# Design review: a helical minibinder against a HigB family toxin

The binder covers a mostly β-strand surface on a bacterial HigB family toxin, part of a type II toxin-antitoxin system. Two tyrosines, two isoleucines and a leucine form the core of this patch, bordered by arginines, lysines and a few acidic residues. The 87-residue binder meets it mainly through its second and fifth helices. All structures and outcomes here are computed, and none comes from an experiment.

Target sequence: MRIISNRALVEFAQTHPQAQSVLQGWRQVIEKNSFANWAQLKKTFNSVDKVADLAVFDVGGNKYRIIAYIRFEKQILYIKAVLTHSEYDKGAWKS

Starting binder: SEEIYRRILRATEANPDSIEALEYLLYIYLQAEDRGDPAAMEAARRLLVDYLRRLEASGTPEGRRALEEYRQMDPAIRRIFEEIINQ

Folding the sequences together gives this model.
């Protein structure tokens, strides 16, 4: 599955250097696989949540959230936001 | 569809002459397609065309860099943009 784009992960890691390895680990799992549907995605990422039309990934032992829009038939993932747990709880990413 | 236009305006104002604005417009188009909203799809498509034309006509270093990033992006992703633009 292709990610739009790794820039969002790199930029977040510039201000959160401890996130770099976990974000790139998540990227590699996404990019090395195809996911036909939500059920297949959830087999690999069993803590992923669906919130409206968005996927919410819990990465780094609940420290970070990746908010994504996924088109399974196109095998693309758009990163809407990369957040700390505290930023996620504020809910601004929903707009 | 008014909220979609407002989201696009905020993104393009925050990221003038940037690849991020093109990527955001693609996201808006794909959301509209997924929910079956052809009016929103056409609005997003027109804004994609206009934004890319602006980057092509830009004399700024930012505009040239954004256009180069577009040309060098993943070919499969760039093909999705081209399919939308050339409808």
């Amino acid at each position: 599955m292709r990610i739009i784009s790794n820039r969002a992960l790199v930029e977040f890691a510039q201000t959160h250097p401890q996130a770099q390895s976990v974000l790139q680990g998540w990227r590699q799992v996404i990019e090395k696989n195809s996911f036909a549907n939500w059920a297949q995605l959830k087999k690999t990422f069993n803590s992923v949540d669906k919130v409206a039309d968005l996927a919410v990934f819990d990465v780094g032992g609940n420290k970070y959230r990746i908010i994504a829009y996924i088109r399974f038939e196109k095998q693309i993932l758009y990163i809407k936001a990369v957040l700390t747990h505290s930023e996620y709880d504020k809910g601004a990413w929903k707009s | 569809s008014e909220e979609i236009y407002r989201r696009i305006l905020r993104a393009t104002e925050a990221n003038p002459d940037s690849i991020e604005a093109l990527e955001y417009l693609l996201y808006i188009y794909l959301q509209a397609e997924d929910r079956g909203d052809p009016a929103a799809m056409e609005a997003a498509r027109r804004l994609l065309v206009d934004y890319l034309r602006r980057l092509e006509a830009s004399g700024t270093p930012e505009g040239r860099r954004a256009l180069e990033e577009y040309r060098q992006m993943d070919p499969a992703i760039r093909r999705i943009f081209e399919e939308i633009i050339n409808q």

Mutations always refer to the binder. Each variant is built on and compared with the baseline, the best design up to that point.

## Helix 5 and the target's first strand

With I19V, D74R, A76L and I77V, predicted affinity falls sharply. In the baseline, binder Asp74 forms a salt bridge with target Arg2, while binder Ala76 and Ile77 pack against that arginine. The variant has no reliable pose. Swapping the acid for a positive charge may repel Arg2, though the four mutations cannot be separated.

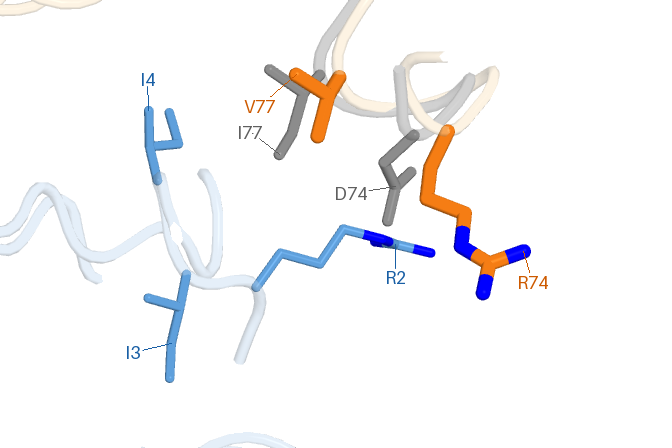
D74R and I77V near target Arg2, Ile3 and Ile4, overlaid on the baseline pose, with old side chains gray, new ones orange and target residues blue. Each close-up shows one of several predicted models, with close polar atoms joined by dashes; the text follows the consensus of the predictions, so the two can differ.

Y24M with I77Y decreases predicted affinity. Binder residue 24 still only grazes target Tyr78, and the new Tyr77 rests on target Arg2 and Ile4 as isoleucine did. However, binder Ala76 leaves Arg2 and binder Glu23 loses its salt bridge to target Arg7, so the larger ring may disturb the seating.

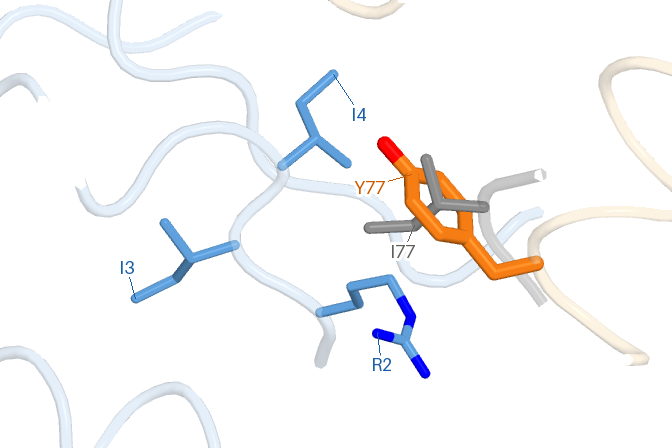
I77Y beside target Arg2, Ile3 and Ile4.

## Helix 2 across the sheet

Predicted affinity drops steeply for I19R, L30F, Q31R and R46E. The binder shifts: residue 30, formerly hydrogen-bonded through backbone to target Tyr69 and Arg71, now lies on target Ile4, Ser5 and Arg7. Binder Arg31 has no lasting partner, and binder Arg19 sits near the like charge of target Arg71. In a displaced pose, these contacts say little about each mutation alone.

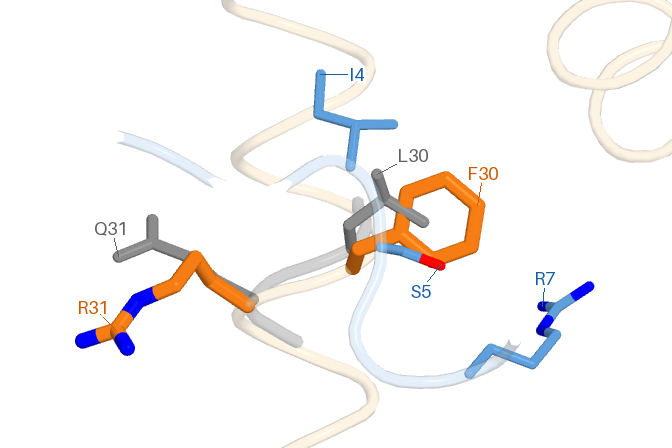
L30F and Q31R with target Ile4, Ser5 and Arg7, the old binder overlaid on the new pose.

Combining E23H, Y24F, E69F and A76V also brings a large decrease in predicted affinity. The mutations remove binder Glu23's salt bridge to target Arg7 and enlarge binder residue 76 beside target Arg2. No dependable pose emerges, leaving the cause open.

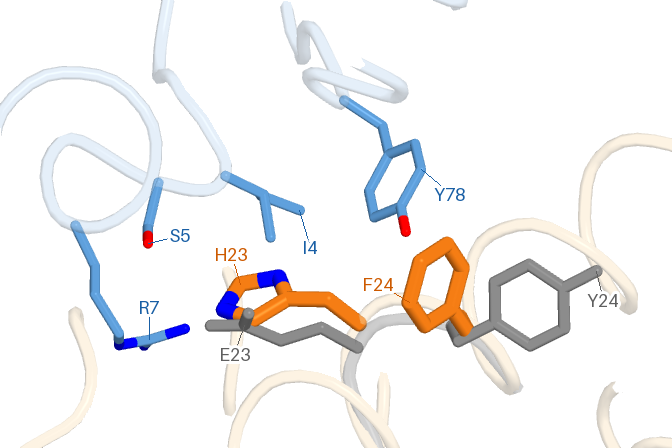
E23H and Y24F overlaid on the baseline pose, near target Ile4, Ser5, Arg7 and Tyr78.

For E20H with L30I, predicted affinity falls a long way. Binder His20 trades a salt bridge with target Arg7 for hydrogen bonds to Arg7 and Glu11. Binder Ile30 packs on target Tyr69 and Ile76, giving up leucine's backbone hydrogen bonds and its packing on target Arg71 and Lys74. Branching close to the backbone may fit this spot poorly.

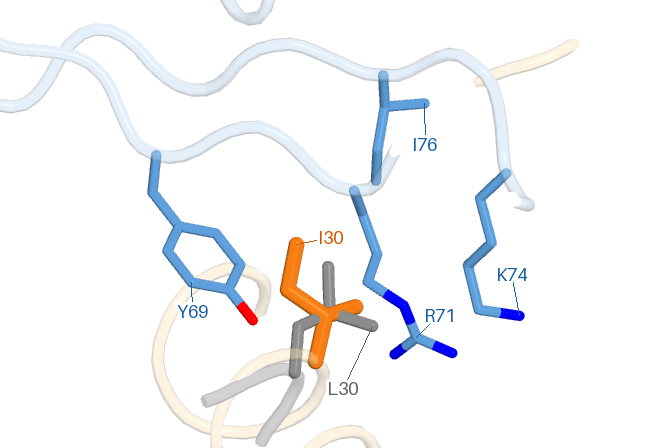
L30I among target Tyr69, Arg71, Lys74 and Ile76.

E23D and Q31D together send predicted affinity far down, and the complex cannot be placed with confidence. Binder Gln31 had hydrogen-bonded to target Asp53, so an aspartate there would face another acid, a plausible penalty. The shorter binder Asp23 may also pack less well on target Ile4.

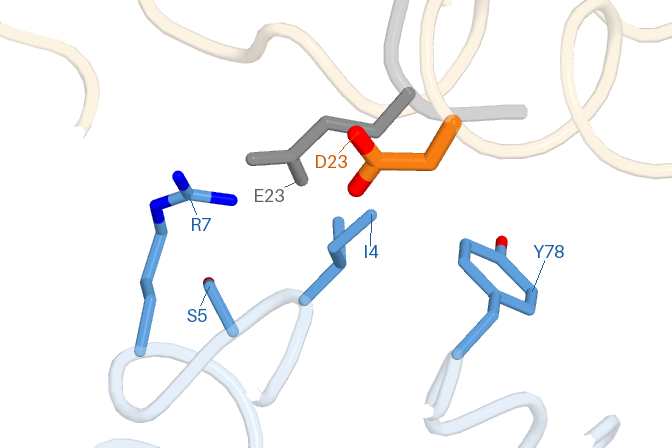
E23D overlaid on the baseline pose, near target Ile4, Ser5, Arg7 and Tyr78.

Predicted affinity decreases heavily with L26I and Y27M. Binder residue 26 only brushes target Ile4, before and after. Binder Tyr27 spanned target Tyr69 and Tyr78, whereas methionine reaches only Tyr78. This suggests that a flat ring covers the two tyrosines better than a flexible chain does.

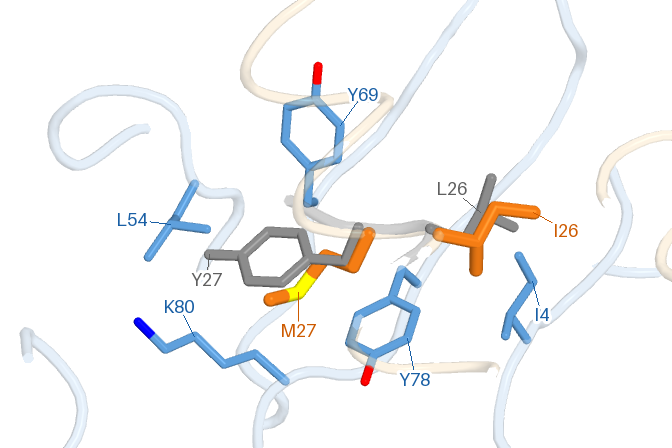
L26I and Y27M with target Ile4, Leu54, Tyr69, Tyr78 and Lys80.

## The charged borders and the tyrosine pair

The set E33D, D34I, D74E and I77M gives a steep fall in predicted affinity and no credible pose. In the baseline, binder Glu33 pairs with target Arg71, and binder Asp34 hydrogen-bonds to target Tyr69. Shortening the first and making the second nonpolar could undo both links, but the changes facing target Arg2 may contribute too.

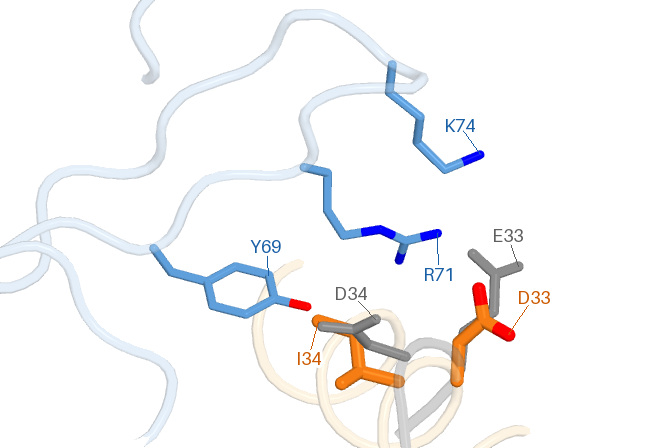
E33D and D34I overlaid on the baseline pose, near target Tyr69, Arg71 and Lys74.

With E23H and Q31R, predicted affinity rises, and this variant becomes the baseline. Binder Arg31 turns the hydrogen bond with target Asp53 into a salt bridge and still packs on target Tyr69, despite the nearby positive charge of target Lys80. Binder His23 stays on target Ile4 without the bridge to Arg7. Binder Tyr27 also reaches Lys80, and binder Asp34 gains a salt bridge to target Arg71.

Charge pairing with Asp53 is a likely contributor, although neither mutation is tested alone. Both appeared earlier in losing variants, which shows how much the accompanying changes matter.

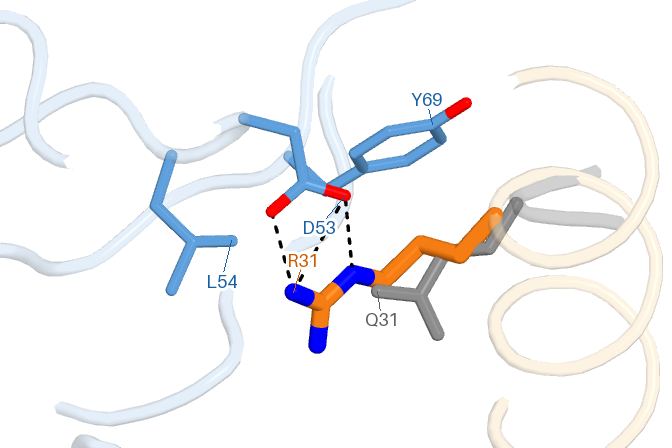
Q31R beside target Asp53, Leu54 and Tyr69.

Y27W with I77W makes predicted affinity fall drastically. Binder Tyr27 had fitted against target Tyr69, Tyr78 and Lys80, and binder Ile77 against target Arg2 and Ile4. The pose is now uncertain, perhaps because tryptophan is too bulky at one or both sites.

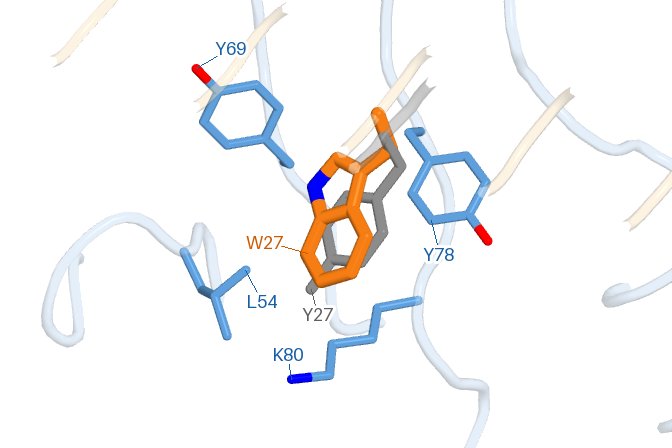
Y27W with target Leu54, Tyr69, Tyr78 and Lys80.

Predicted affinity decreases greatly under E20K, E33K, A76Y and I77R, again without a trustworthy pose. Two binder acids that paired with target Arg7 and Arg71 become lysines, and a new arginine replaces the isoleucine on target Arg2. Accumulated repulsion from this basic surface is a reasonable inference.

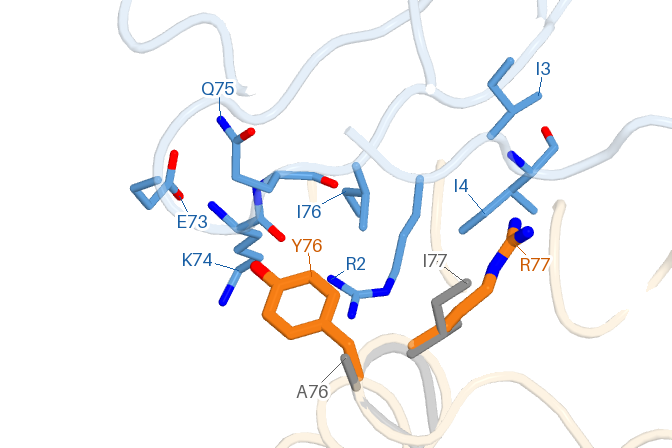
A76Y and I77R overlaid on the baseline pose, near target Arg2, Ile4, Lys74 and Ile76.

T12V, S18I, I19R and the reversion R31Q produce a large fall in predicted affinity. Binder Gln31 returns to a hydrogen bond with target Asp53, and binder Tyr27 loses target Lys80. Binder Arg19 presses against target Arg7, which swaps its salt bridge from binder Glu20 to Asp17. The result fits a preference for arginine at 31, but repulsion at 19 could also explain it.

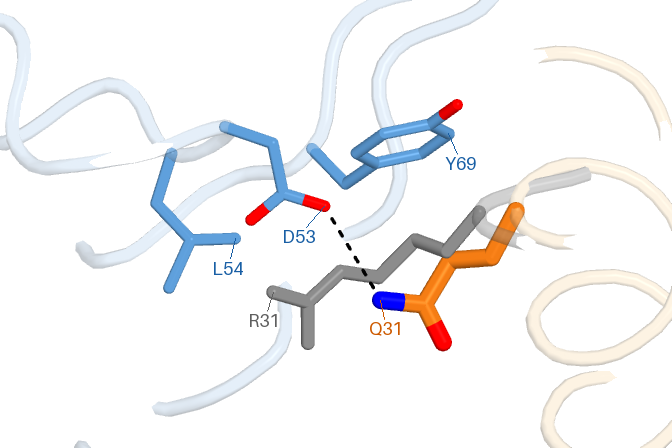
R31Q beside target Asp53, Leu54 and Tyr69.

## The sheet and its flanks

For L9K, Y27F, D50E and I80E, predicted affinity increases, and all four mutations pass into the baseline. Binder Glu80 keeps isoleucine's packing on target Lys74 and Ile76 while adding a salt bridge to the lysine. Binder Phe27 retains all three of tyrosine's partners, so the hydroxyl appears dispensable. Binder residues 9 and 50 make no persistent target contact.

Elsewhere, binder Asp17 pairs with target Arg7 as binder Glu69 lets go, and binder Arg35 joins Arg31 at target Asp53. The added charge pairs may explain the gain, but no single mutation can be credited.

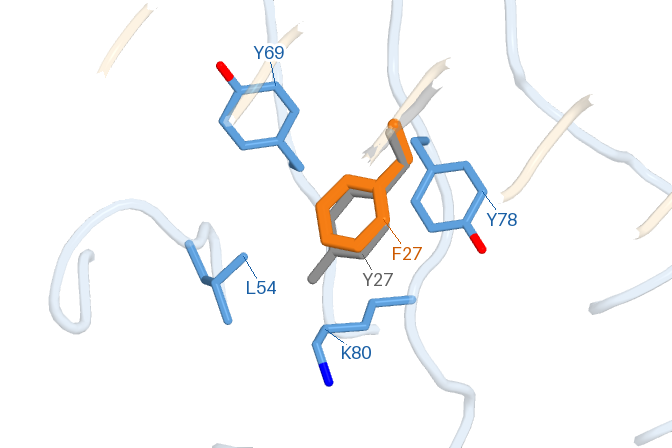
Y27F with target Leu54, Tyr69, Tyr78 and Lys80.

E20R with D34E leaves predicted affinity essentially unchanged, so the baseline stays. Binder Arg20 still packs on target Arg7, now with like charges close, but gains a salt bridge to target Glu11. Binder Glu34 keeps the hydrogen bond to target Tyr69, losing both the bridge to Arg71 and an unfavorable approach to Glu73. These effects may cancel.

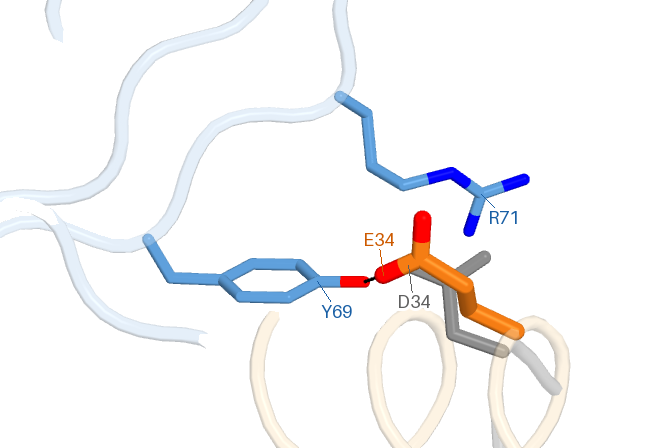
D34E beside target Tyr69 and Arg71.

Predicted affinity falls sharply with R31N, R35M, A76I and E80K, and no pose is well supported. Both binder arginines that paired with target Asp53 are gone, and a lysine replaces the acid facing target Lys74. Losing these charge pairs probably matters, though the larger binder residue 76 may too.

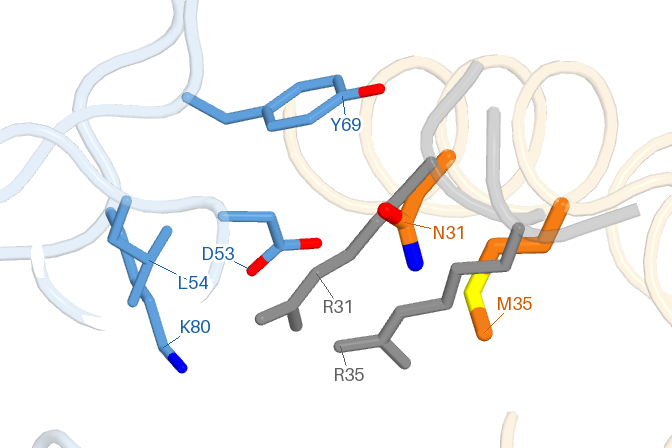
R31N and R35M with target Asp53, Leu54, Tyr69 and Lys80.

D17E, Y24W, D74W and I77L cause a large decrease in predicted affinity. Binder Glu17 loses the bridge to target Arg7, although binder Glu69 regains one. Binder Trp74 packs on target Arg2 in place of a salt bridge, Leu77 slips off that arginine, and Trp24 barely reaches target Tyr78. The added bulk seemingly fails to replace the lost charge pairing.

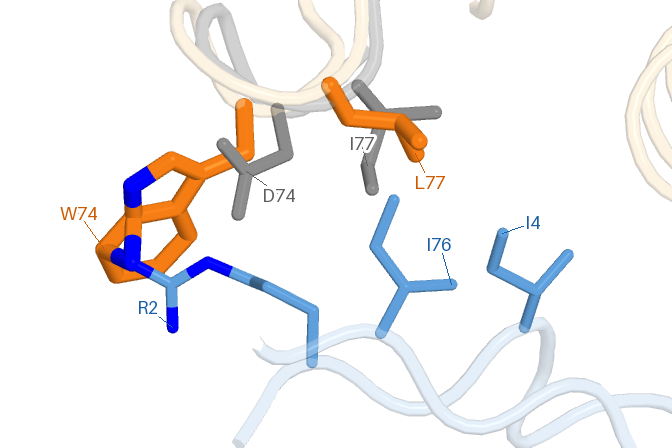
D74W and I77L near target Arg2, Ile4 and Ile76.

## The resulting interface

The best design carries L9K, E23H, Y27F, Q31R, D50E and I80E. Its predicted affinity is far above that of the starting binder, and its interface is modelled with confidence.

Final binder: SEEIYRRIKRATEANPDSIEALHYLLFIYLRAEDRGDPAAMEAARRLLVEYLRRLEASGTPEGRRALEEYRQMDPAIRREFEEIINQ

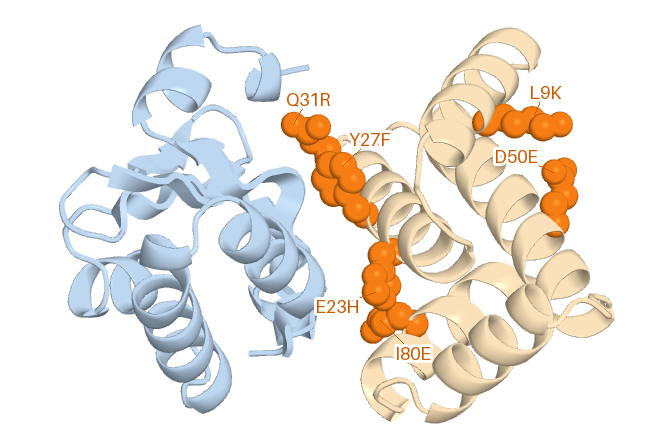
The final complex, with the target pale blue, the binder pale orange and side chains that differ from the start as orange spheres.

## What this target wants

The predictions favor a nonpolar center of moderate size. Binder position 27 suits phenylalanine or tyrosine across target Tyr69, Tyr78 and Lys80. Leucine at 30 lies against target Arg71 and Lys74, histidine at 23 covers target Ile4, and Ala76 and Ile77 on the binder meet target Arg2. Every variant altering binder position 30, 76 or 77 fares worse, though always with other mutations present.

Around that center, the predictions favor complementary charges: binder arginines at 31 and 35 for target Asp53, and binder acids at 17 for Arg7, 33 and 34 for Arg71, 74 for Arg2 and 80 for Lys74. Binder position 20 appears more tolerant, perhaps because target Glu11 offers another partner.

The changes to avoid, on these predictions, are an acid facing target Asp53, positive charges replacing the acids at binder positions 33, 74 and 80, loss of the ring at 27, and tryptophans crowded into the center.